A minibinder for the head-tail connector protein of Myroides odoratimimus

A tryptophan at the very end of the chain is the landmark of this site on the Myroides odoratimimus head-tail connector protein. It follows a short helical stretch carrying an arginine and a proline, with another helix and a loop nearby. The binder is a 64-residue design with two helices. All structures and outcomes here come from computational predictions of the complex, and none has been measured.

Target sequence: MVKAEAKEEEGVVLLDLKLVKKHLKVDVDDVGEDDLIELYMASALTVAENYTGRKFTKGQLEIVQDSVDDIAIERVSMNDVVQKVEVIEEGVESILLSASSYSCVNVVNSEVYTLKFKSVLLEEGQQLRIIVDYGYTSKTLPKVVKQAMLLSVGESYEKREERAQGSNSAVNNLLRPYRKW

Starting binder: GFREDLQRDMMDSTDFIGYLQRRIAELEAMDQSDEVVEEIEENKETIQEHRDFLVRGAIKLANH

The predicted pose of the binder on its target:
Amino acid sequence: MVKAEAKEEEGVVLLDLKLVKKHLKVDVDDVGEDDLIELYMASALTVAENYTGRKFTKGQLEIVQDSVDDIAIERVSMNDVVQKVEVIEEGVESILLSASSYSCVNVVNSEVYTLKFKSVLLEEGQQLRIIVDYGYTSKTLPKVVKQAMLLSVGESYEKREERAQGSNSAVNNLLRPYRKW
Amino acid sequence: GFREDLQRDMMDSTDFIGYLQRRIAELEAMDQSDEVVEEIEENKETIQEHRDFLVRGAIKLANH
């Protein structure tokens, strides 16, 4: 049995509001439109995630499996990293496995990597719990993604009284390298 | 279908690389202020990202 669940870290903000206001040429001290601008920031993220099929906001993928079989893991973002592997059992304190107990086989430009285990044994009732970090913070967000989001917010702000809908080719050009196929 | 859609995305990236190469040539003909130099380097980085995407796309088409 293999079960996987992704959970975003709460409170992560990918764009700094002050940076966004500077981009829009809105006085940082003028807070009258902050709620509107923050709505555009959230929308820009949703559009980027929908277009690319990736998660940009920092989070963790938890995988629980009953065996020590090799596992192929599909990238959630572009920067996925196995953070830790534990042996878990109901009612028992978890056991952190040494990093030497497993390895990742990464193929350059592949959407999938394989986690392999060395000399790991599970007794009855034990499972492996694999934690994978993915996504970004404001400090680690790739520059081109940040720029795509700023352009998207700028377009929304410029057209805030219009009903325009549709793709933006400049935004898509910046995001396309992150698009999952 | 899937193949045609991916090929279209790859064509769009190829076109965008062409645009960025022409923009770099324009910038190289200008006075090399700090801002101009930075835009050149950013465009080169973006070109590389699209080239990497094209490699991934080609692999995906080969395996689909």

In the starting model, Phe2, Asp5, Leu6 and Asp9 of the binder's first helix gather around target Trp181. Asp9 also forms salt bridges with target Arg176 and Arg179, and binder Phe16 rests on target Asn173. From the second helix, Glu49, His50 and Phe53 cover target Pro177, Val55 and Arg56 meet target Asn109, and Lys60 hydrogen-bonds to the backbone of Trp181.

The first step makes Glu49→Val and His50→Asn in the second helix, and the result is predicted to bind more tightly than the start. Both positions stay against target Pro177, although Asn50 lacks the histidine's hydrogen bond to the backbone of target Asn173. Valine plausibly suits the nonpolar proline ring better than a carboxylate does, but the two changes cannot be separated. This design becomes the current lead.

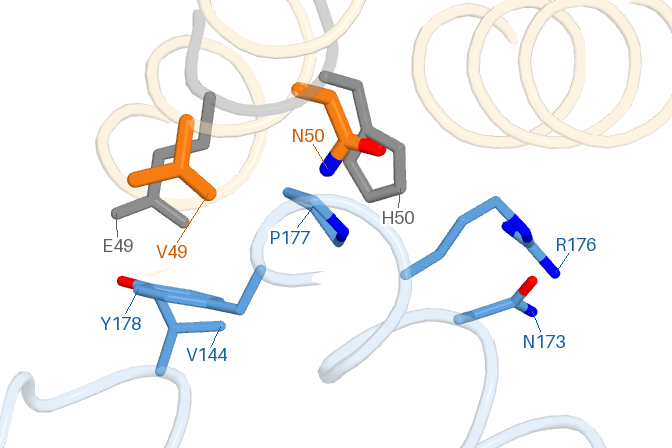
Glu49→Val and His50→Asn near target Asn173, Pro177 and Tyr178, with old side chains in gray, new ones in orange and target residues in blue. Here and below, any dashes link polar atoms that lie close in one sampled model; only those that persist from model to model count as bonds in the text.

Leu6→Tyr with Arg56→Val gives a large predicted loss, and neither is kept. In the current lead, Leu6 lies against target Trp181, while Arg56 touches target Asn109 and hydrogen-bonds to the backbone of Pro177. The variant cannot be placed reliably, so its contacts are unknown. Valine has no side-chain donor for that bond, and tyrosine may crowd the tryptophan.

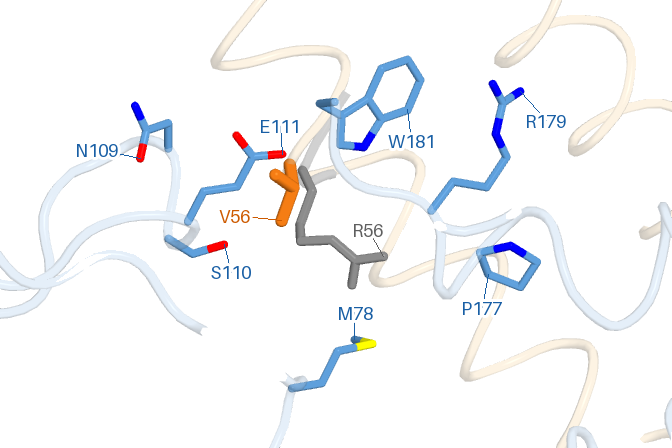
Arg56→Val with target Met78, Asn109, Glu111 and Pro177.

Next come Asp9→Tyr and Phe16→Tyr in the first helix, a variant predicted to bind much more weakly. No dependable arrangement of the complex emerges. Asp9 pairs with target Arg179 and hydrogen-bonds to Trp181, and a bulky neutral ring cannot supply that charge. An added hydroxyl at binder position 16, beside target Asn173, could also contribute. The current lead stands.

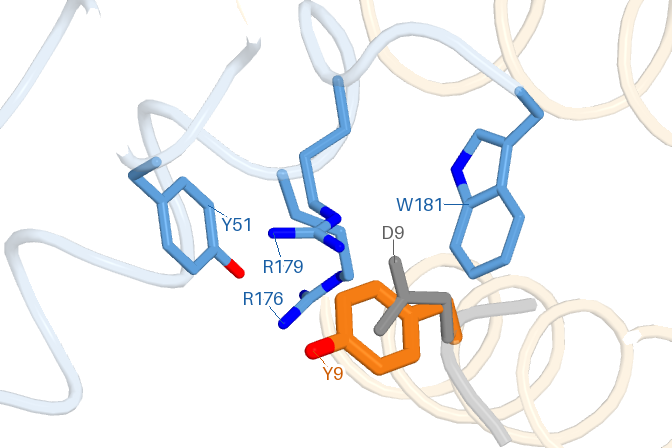
Asp9→Tyr among target Arg176, Arg179 and Trp181.

Ser13→Glu together with Phe53→Gln is expected to hurt badly. Ser13 only grazes target Arg176, whereas Phe53 lies against Arg176, Pro177 and Trp181 at the center of the site. The variant has no trustworthy position on the target, but replacing that central ring with a polar amide seems the likelier cause. Both changes are dropped.

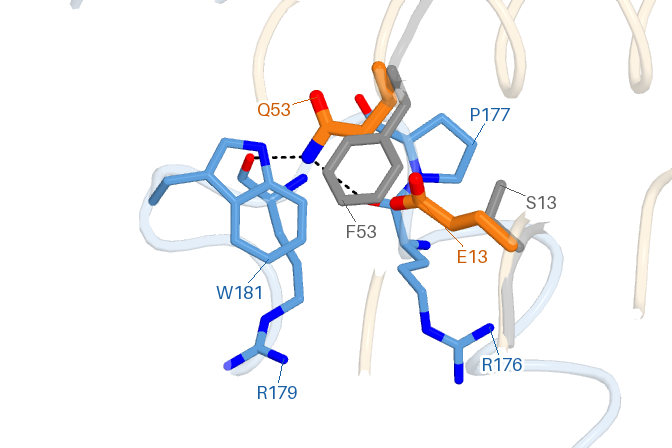
Phe53→Gln and Ser13→Glu beside target Arg176, Pro177 and Trp181.

With Asp52→Pro and Arg56→Glu, the design is predicted to bind more weakly and is set aside. Pro52 loses a light touch on target Asn109, and proline generally strains a helix. Glu56 merely brushes target Ser110, giving up the bond to the Pro177 backbone. Removing a positive charge near target Arg54 apparently does not compensate, nor does a new salt bridge from binder Lys60 to target Glu111.

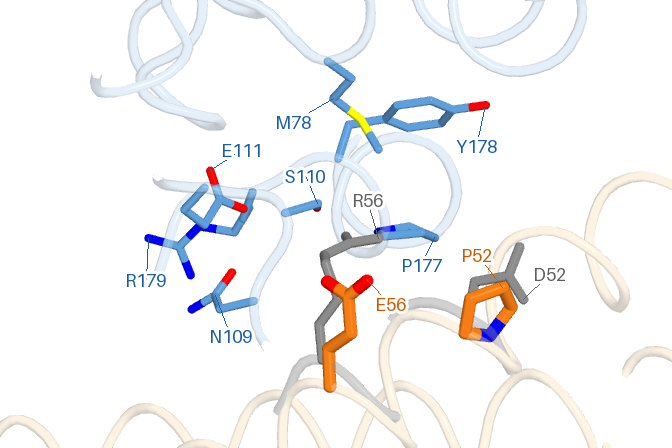
Arg56→Glu and Asp52→Pro near target Asn109, Ser110, Glu111 and Pro177.

Asp12→Leu and Asn50→Glu are predicted to be deleterious, leaving the current lead in place. The new side chains still meet target Arg176 and Pro177, respectively. Elsewhere, binder Glu45 gains a salt bridge to target Lys143, but target Trp181 loses its hydrogen bond with binder Asp9 and its contact with Phe53. A charge beside the proline may unsettle the fit around the tryptophan.

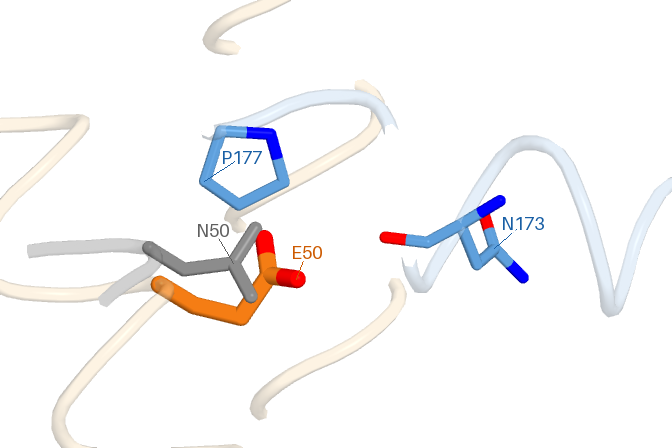
Asn50→Glu next to target Asn173 and Pro177.

Pairing Phe16→Leu with Asn50→His brings a steep predicted loss, and the pair is discarded. The old residues touch target Asn173 and Pro177, respectively, while the variant finds no convincing placement. Since histidine is accommodated in the starting complex, suspicion falls on the loss of the binder's Phe16 ring, though this step does not isolate it.

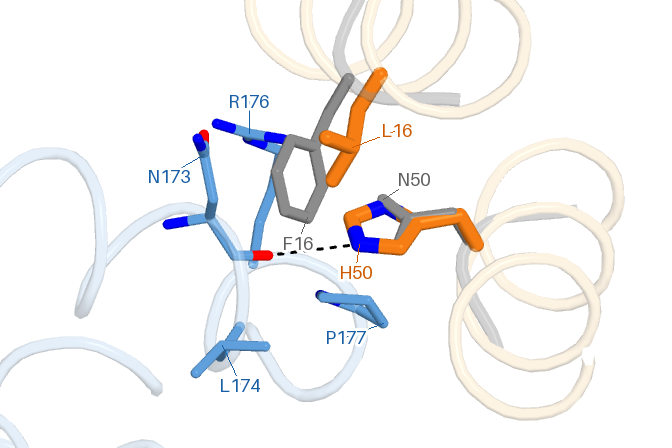
Asn50→His and Phe16→Leu with target Asn173, Leu174, Arg176 and Pro177.

Asp5→Glu and Asp12→Gln are predicted to be neutral. Glu5 lies against target Trp181 as the shorter aspartate does, and Gln12 keeps the contact with target Arg176 while adding a hydrogen bond to it. Such a bond may do little more than replace one to water. The current lead is unchanged.

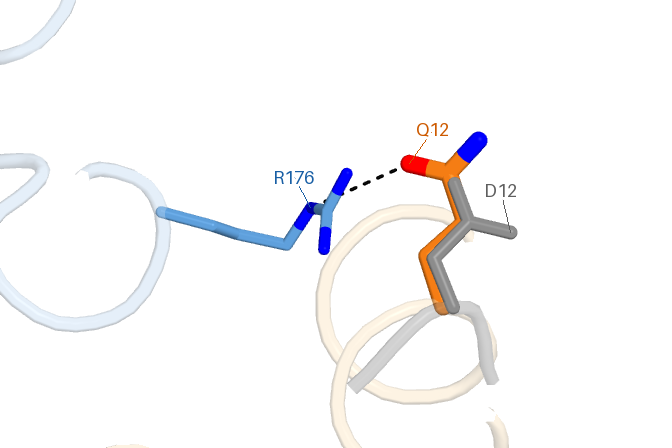
Asp12→Gln beside target Arg176.

In the second helix, Glu42→Tyr and Glu45→Leu produce a predicted gain. The glutamates hardly reach the target helix bearing Lys143, Val144 and Gln147. Now Tyr42 settles on Val144 and Gln147, and Leu45 on Lys143 and Val144. Covering the valine and the aliphatic parts of its neighbors probably extends the interface enough to outweigh binder Phe53 slipping off target Arg176. Both changes go forward.

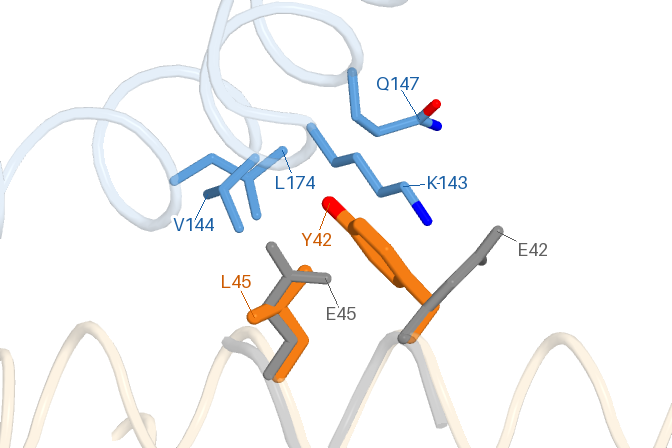
Glu42→Tyr and Glu45→Leu facing target Lys143, Val144 and Gln147.

At the same positions, Tyr42→Phe and Leu45→Ala are expected to help, and this variant becomes the current lead. Phe42 keeps the tyrosine's partners and adds target Lys143 and Leu174, while Ala45 only skims Val144. Without its hydroxyl, the ring may sit more snugly in this partly nonpolar patch, making up for its smaller neighbor.

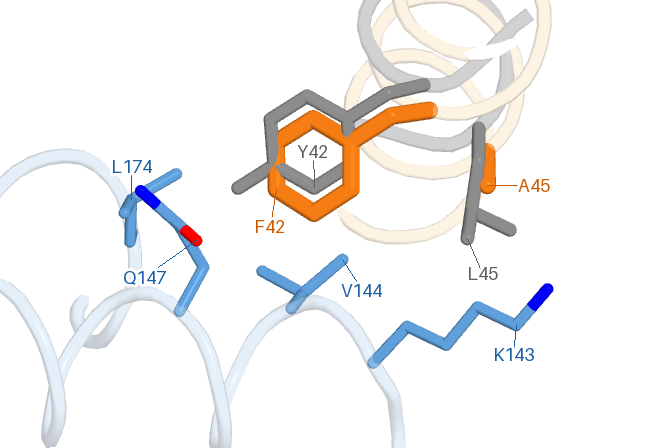
Tyr42→Phe and Leu45→Ala with target Lys143, Val144, Gln147 and Leu174.

The variant carrying Leu6→Ile and Arg56→Ala is predicted to bind far more weakly and is not retained. Ile6 still meets target Trp181, although binder Asp5 no longer does. In the current lead, Arg56 lies along target Met78 and Asn109, pairs with Glu111 and hydrogen-bonds to the Pro177 backbone. Alanine trades all of that for a faint touch on Trp181, which is probably the main cost.

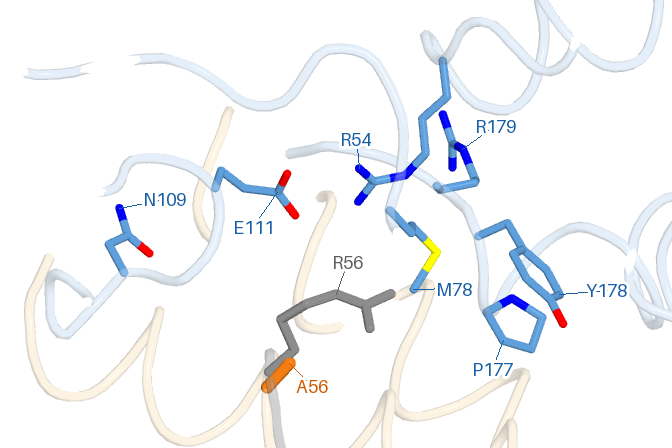
Arg56→Ala amid target Arg54, Met78, Asn109, Glu111 and Pro177.

Asp12→Met with Asp52→Arg leaves predicted binding about where it is. Met12 takes over the contact with target Arg176, and Arg52, like the aspartate, scarcely reaches target Asn109. Binder Asp9 gains a salt bridge to Arg176 without evident benefit. Tolerance of a charge reversal suggests that position 52 is peripheral. Neither change is adopted.

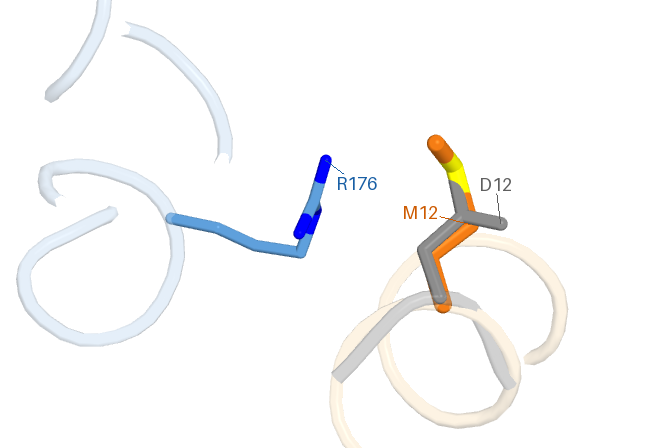
Asp12→Met next to target Arg176.

Asp12→Leu and Ala25→Glu make no appreciable predicted difference, so the current lead stays. Leu12 keeps the contact with target Arg176, and binder position 25 has no lasting partner on the target in either form. Because leucine is tolerated here, the earlier loss with Asp12→Leu and Asn50→Glu more likely comes from the glutamate.

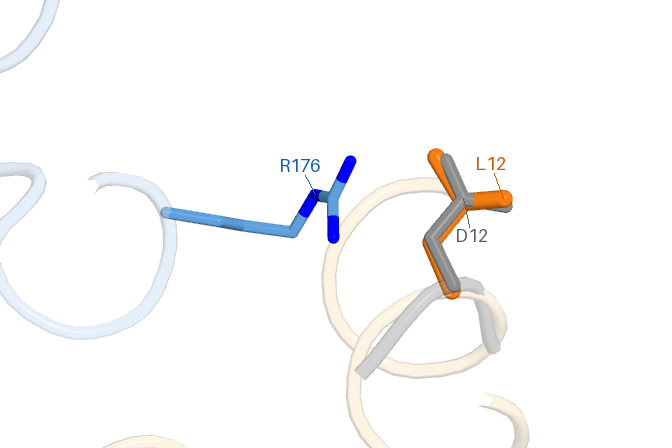
Asp12→Leu alongside target Arg176.

Leu6→Ser combined with Asp9→Gln is predicted to be neutral and is not carried forward. Both new residues still touch target Trp181, and Gln9 hydrogen-bonds to target Arg179 in place of the salt bridge. Binder Asp5 leaves the tryptophan, but binder Met10 joins it, and Phe53 gains a backbone hydrogen bond to it and a contact with Arg179. This rearrangement may offset what is lost.

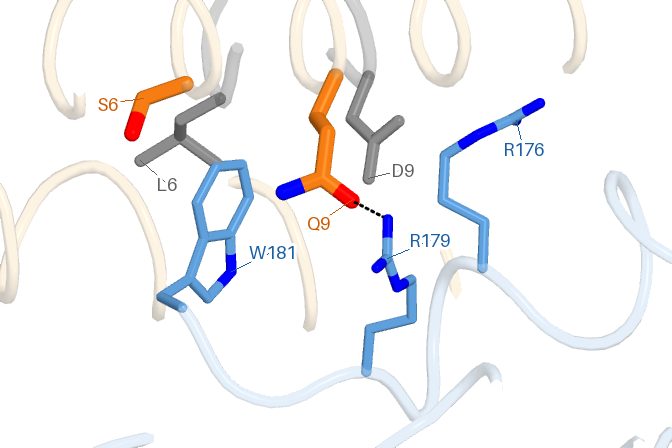
Asp9→Gln and Leu6→Ser around target Arg176, Arg179 and Trp181.

Ala45→Leu and Val55→Ala yield a design predicted to bind more tightly, which takes over as the current lead. Leu45 regains the contacts with target Lys143 and Val144, now alongside Phe42. Ala55 still reaches target Asn109, and binder Asp9 adds packing against target Arg179. The restored leucine is the more visible explanation, suggesting that the earlier gain with Ala45 comes despite the alanine, though Ala55 may contribute.

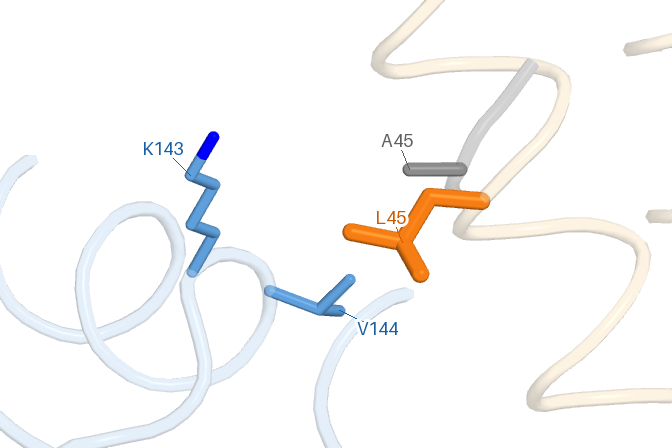
Ala45→Leu facing target Lys143 and Val144.

Leu6→Phe and Ser13→Glu are predicted to be strongly deleterious. Phe6 remains on target Trp181, Glu13 forms a salt bridge with target Arg176, and binder Phe53 gains contacts too. However, binder Asp5 loses the tryptophan, and Asp9 no longer nestles against Arg176 or Arg179. The larger side chains may displace their neighbors, but the contacts do not fully explain so large a loss. Neither is kept.

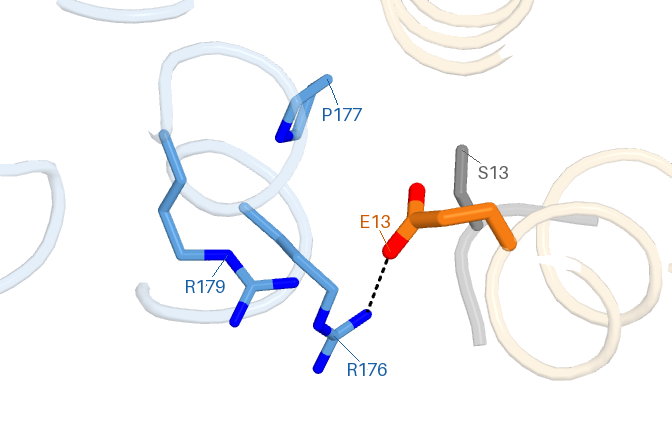
Ser13→Glu near target Arg176, Pro177 and Arg179.

Phe16→Ala with Asn50→Tyr is expected to hurt severely, and the current lead holds. Tyr50 hydrogen-bonds to the backbone of target Asn173 and touches Arg176 and Pro177, but Ala16 loses steady contact with the target. Packing also lapses between binder Phe53 and target Arg176, and between binder Asp9 and target Arg179. The missing ring at 16, crowding at 50, or both could be responsible.

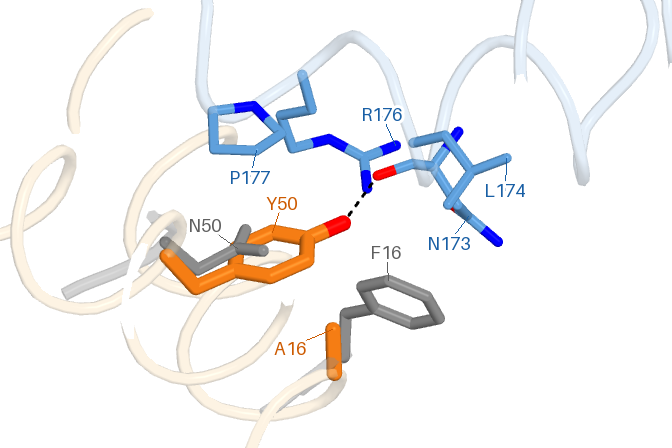
Asn50→Tyr and Phe16→Ala beside target Asn173, Leu174, Arg176 and Pro177.

Leu6→Val and Phe53→Asp cause a large predicted loss and are set aside. Val6 still touches target Trp181. Asp53 keeps Pro177 and Trp181, even hydrogen-bonding to the latter, but loses Arg176, while binder Phe2 and Asp5 come away from the tryptophan. A small charged group is probably a poor substitute for an aromatic ring between these surfaces.

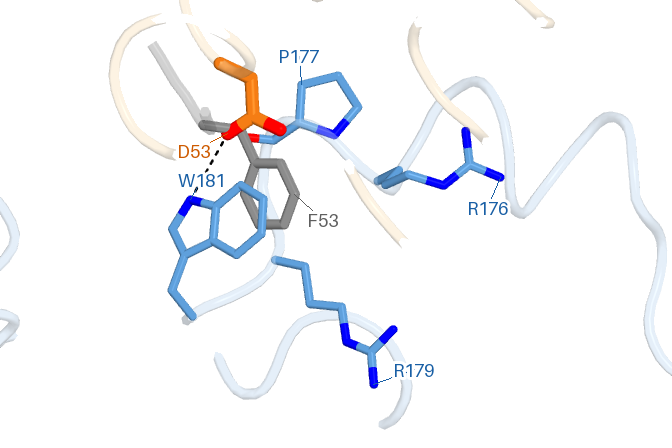
Phe53→Asp among target Arg176, Pro177, Arg179 and Trp181.

The best design overall is the one produced by Ala45→Leu and Val55→Ala. It differs from the start by Glu42→Phe, Glu45→Leu, Glu49→Val, His50→Asn and Val55→Ala, has a confidently modelled interface, and is predicted to bind far more tightly.

Final binder: GFREDLQRDMMDSTDFIGYLQRRIAELEAMDQSDEVVEEIEFNKLTIQVNRDFLARGAIKLANH

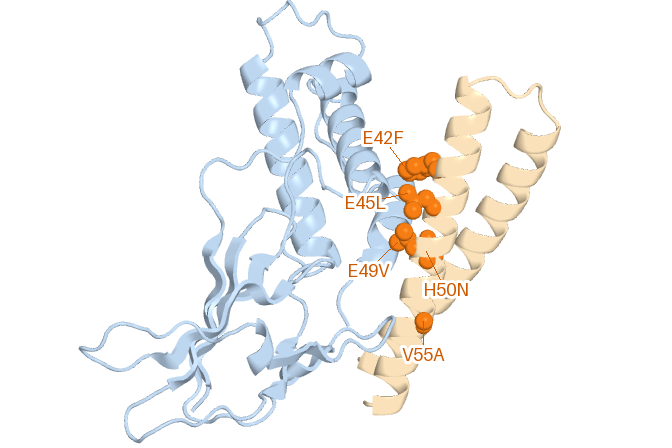
The whole final complex, with the target in pale blue, the binder in pale orange and side chains that differ from the start as orange spheres.

The predictions favor a binder that encloses the target's terminal segment. An aromatic Phe53 spans target Arg176, Pro177 and Trp181, and Phe16 covers target Asn173. A long, positive Arg56 reaches both target Glu111 and the Pro177 backbone. Every variant replacing one of these three binder residues is predicted to bind more weakly, though always with a second change present. Binder Phe2, Asp5, Leu6, Asp9 and Lys60 surround the tryptophan, with position 9 apparently suited to a carboxylate or amide that can engage target Arg179.

The predicted gains accompany nonpolar side chains in place of glutamates along the second helix: phenylalanine at 42 and leucine at 45 over target Lys143 and Val144, and valine at 49 against target Pro177 and Tyr178, with a compact, neutral asparagine at 50. Binder position 12 accepts varied side chains, and alanine suffices at 55. With the caution that changes come in pairs, the predictions disfavor polar residues at 53, glutamate at 13 or 50, aromatic rings at 6 or 9, and proline at 52. An added hydrogen bond or salt bridge is no assurance of a predicted gain, especially when the packing around target Trp181 is disturbed.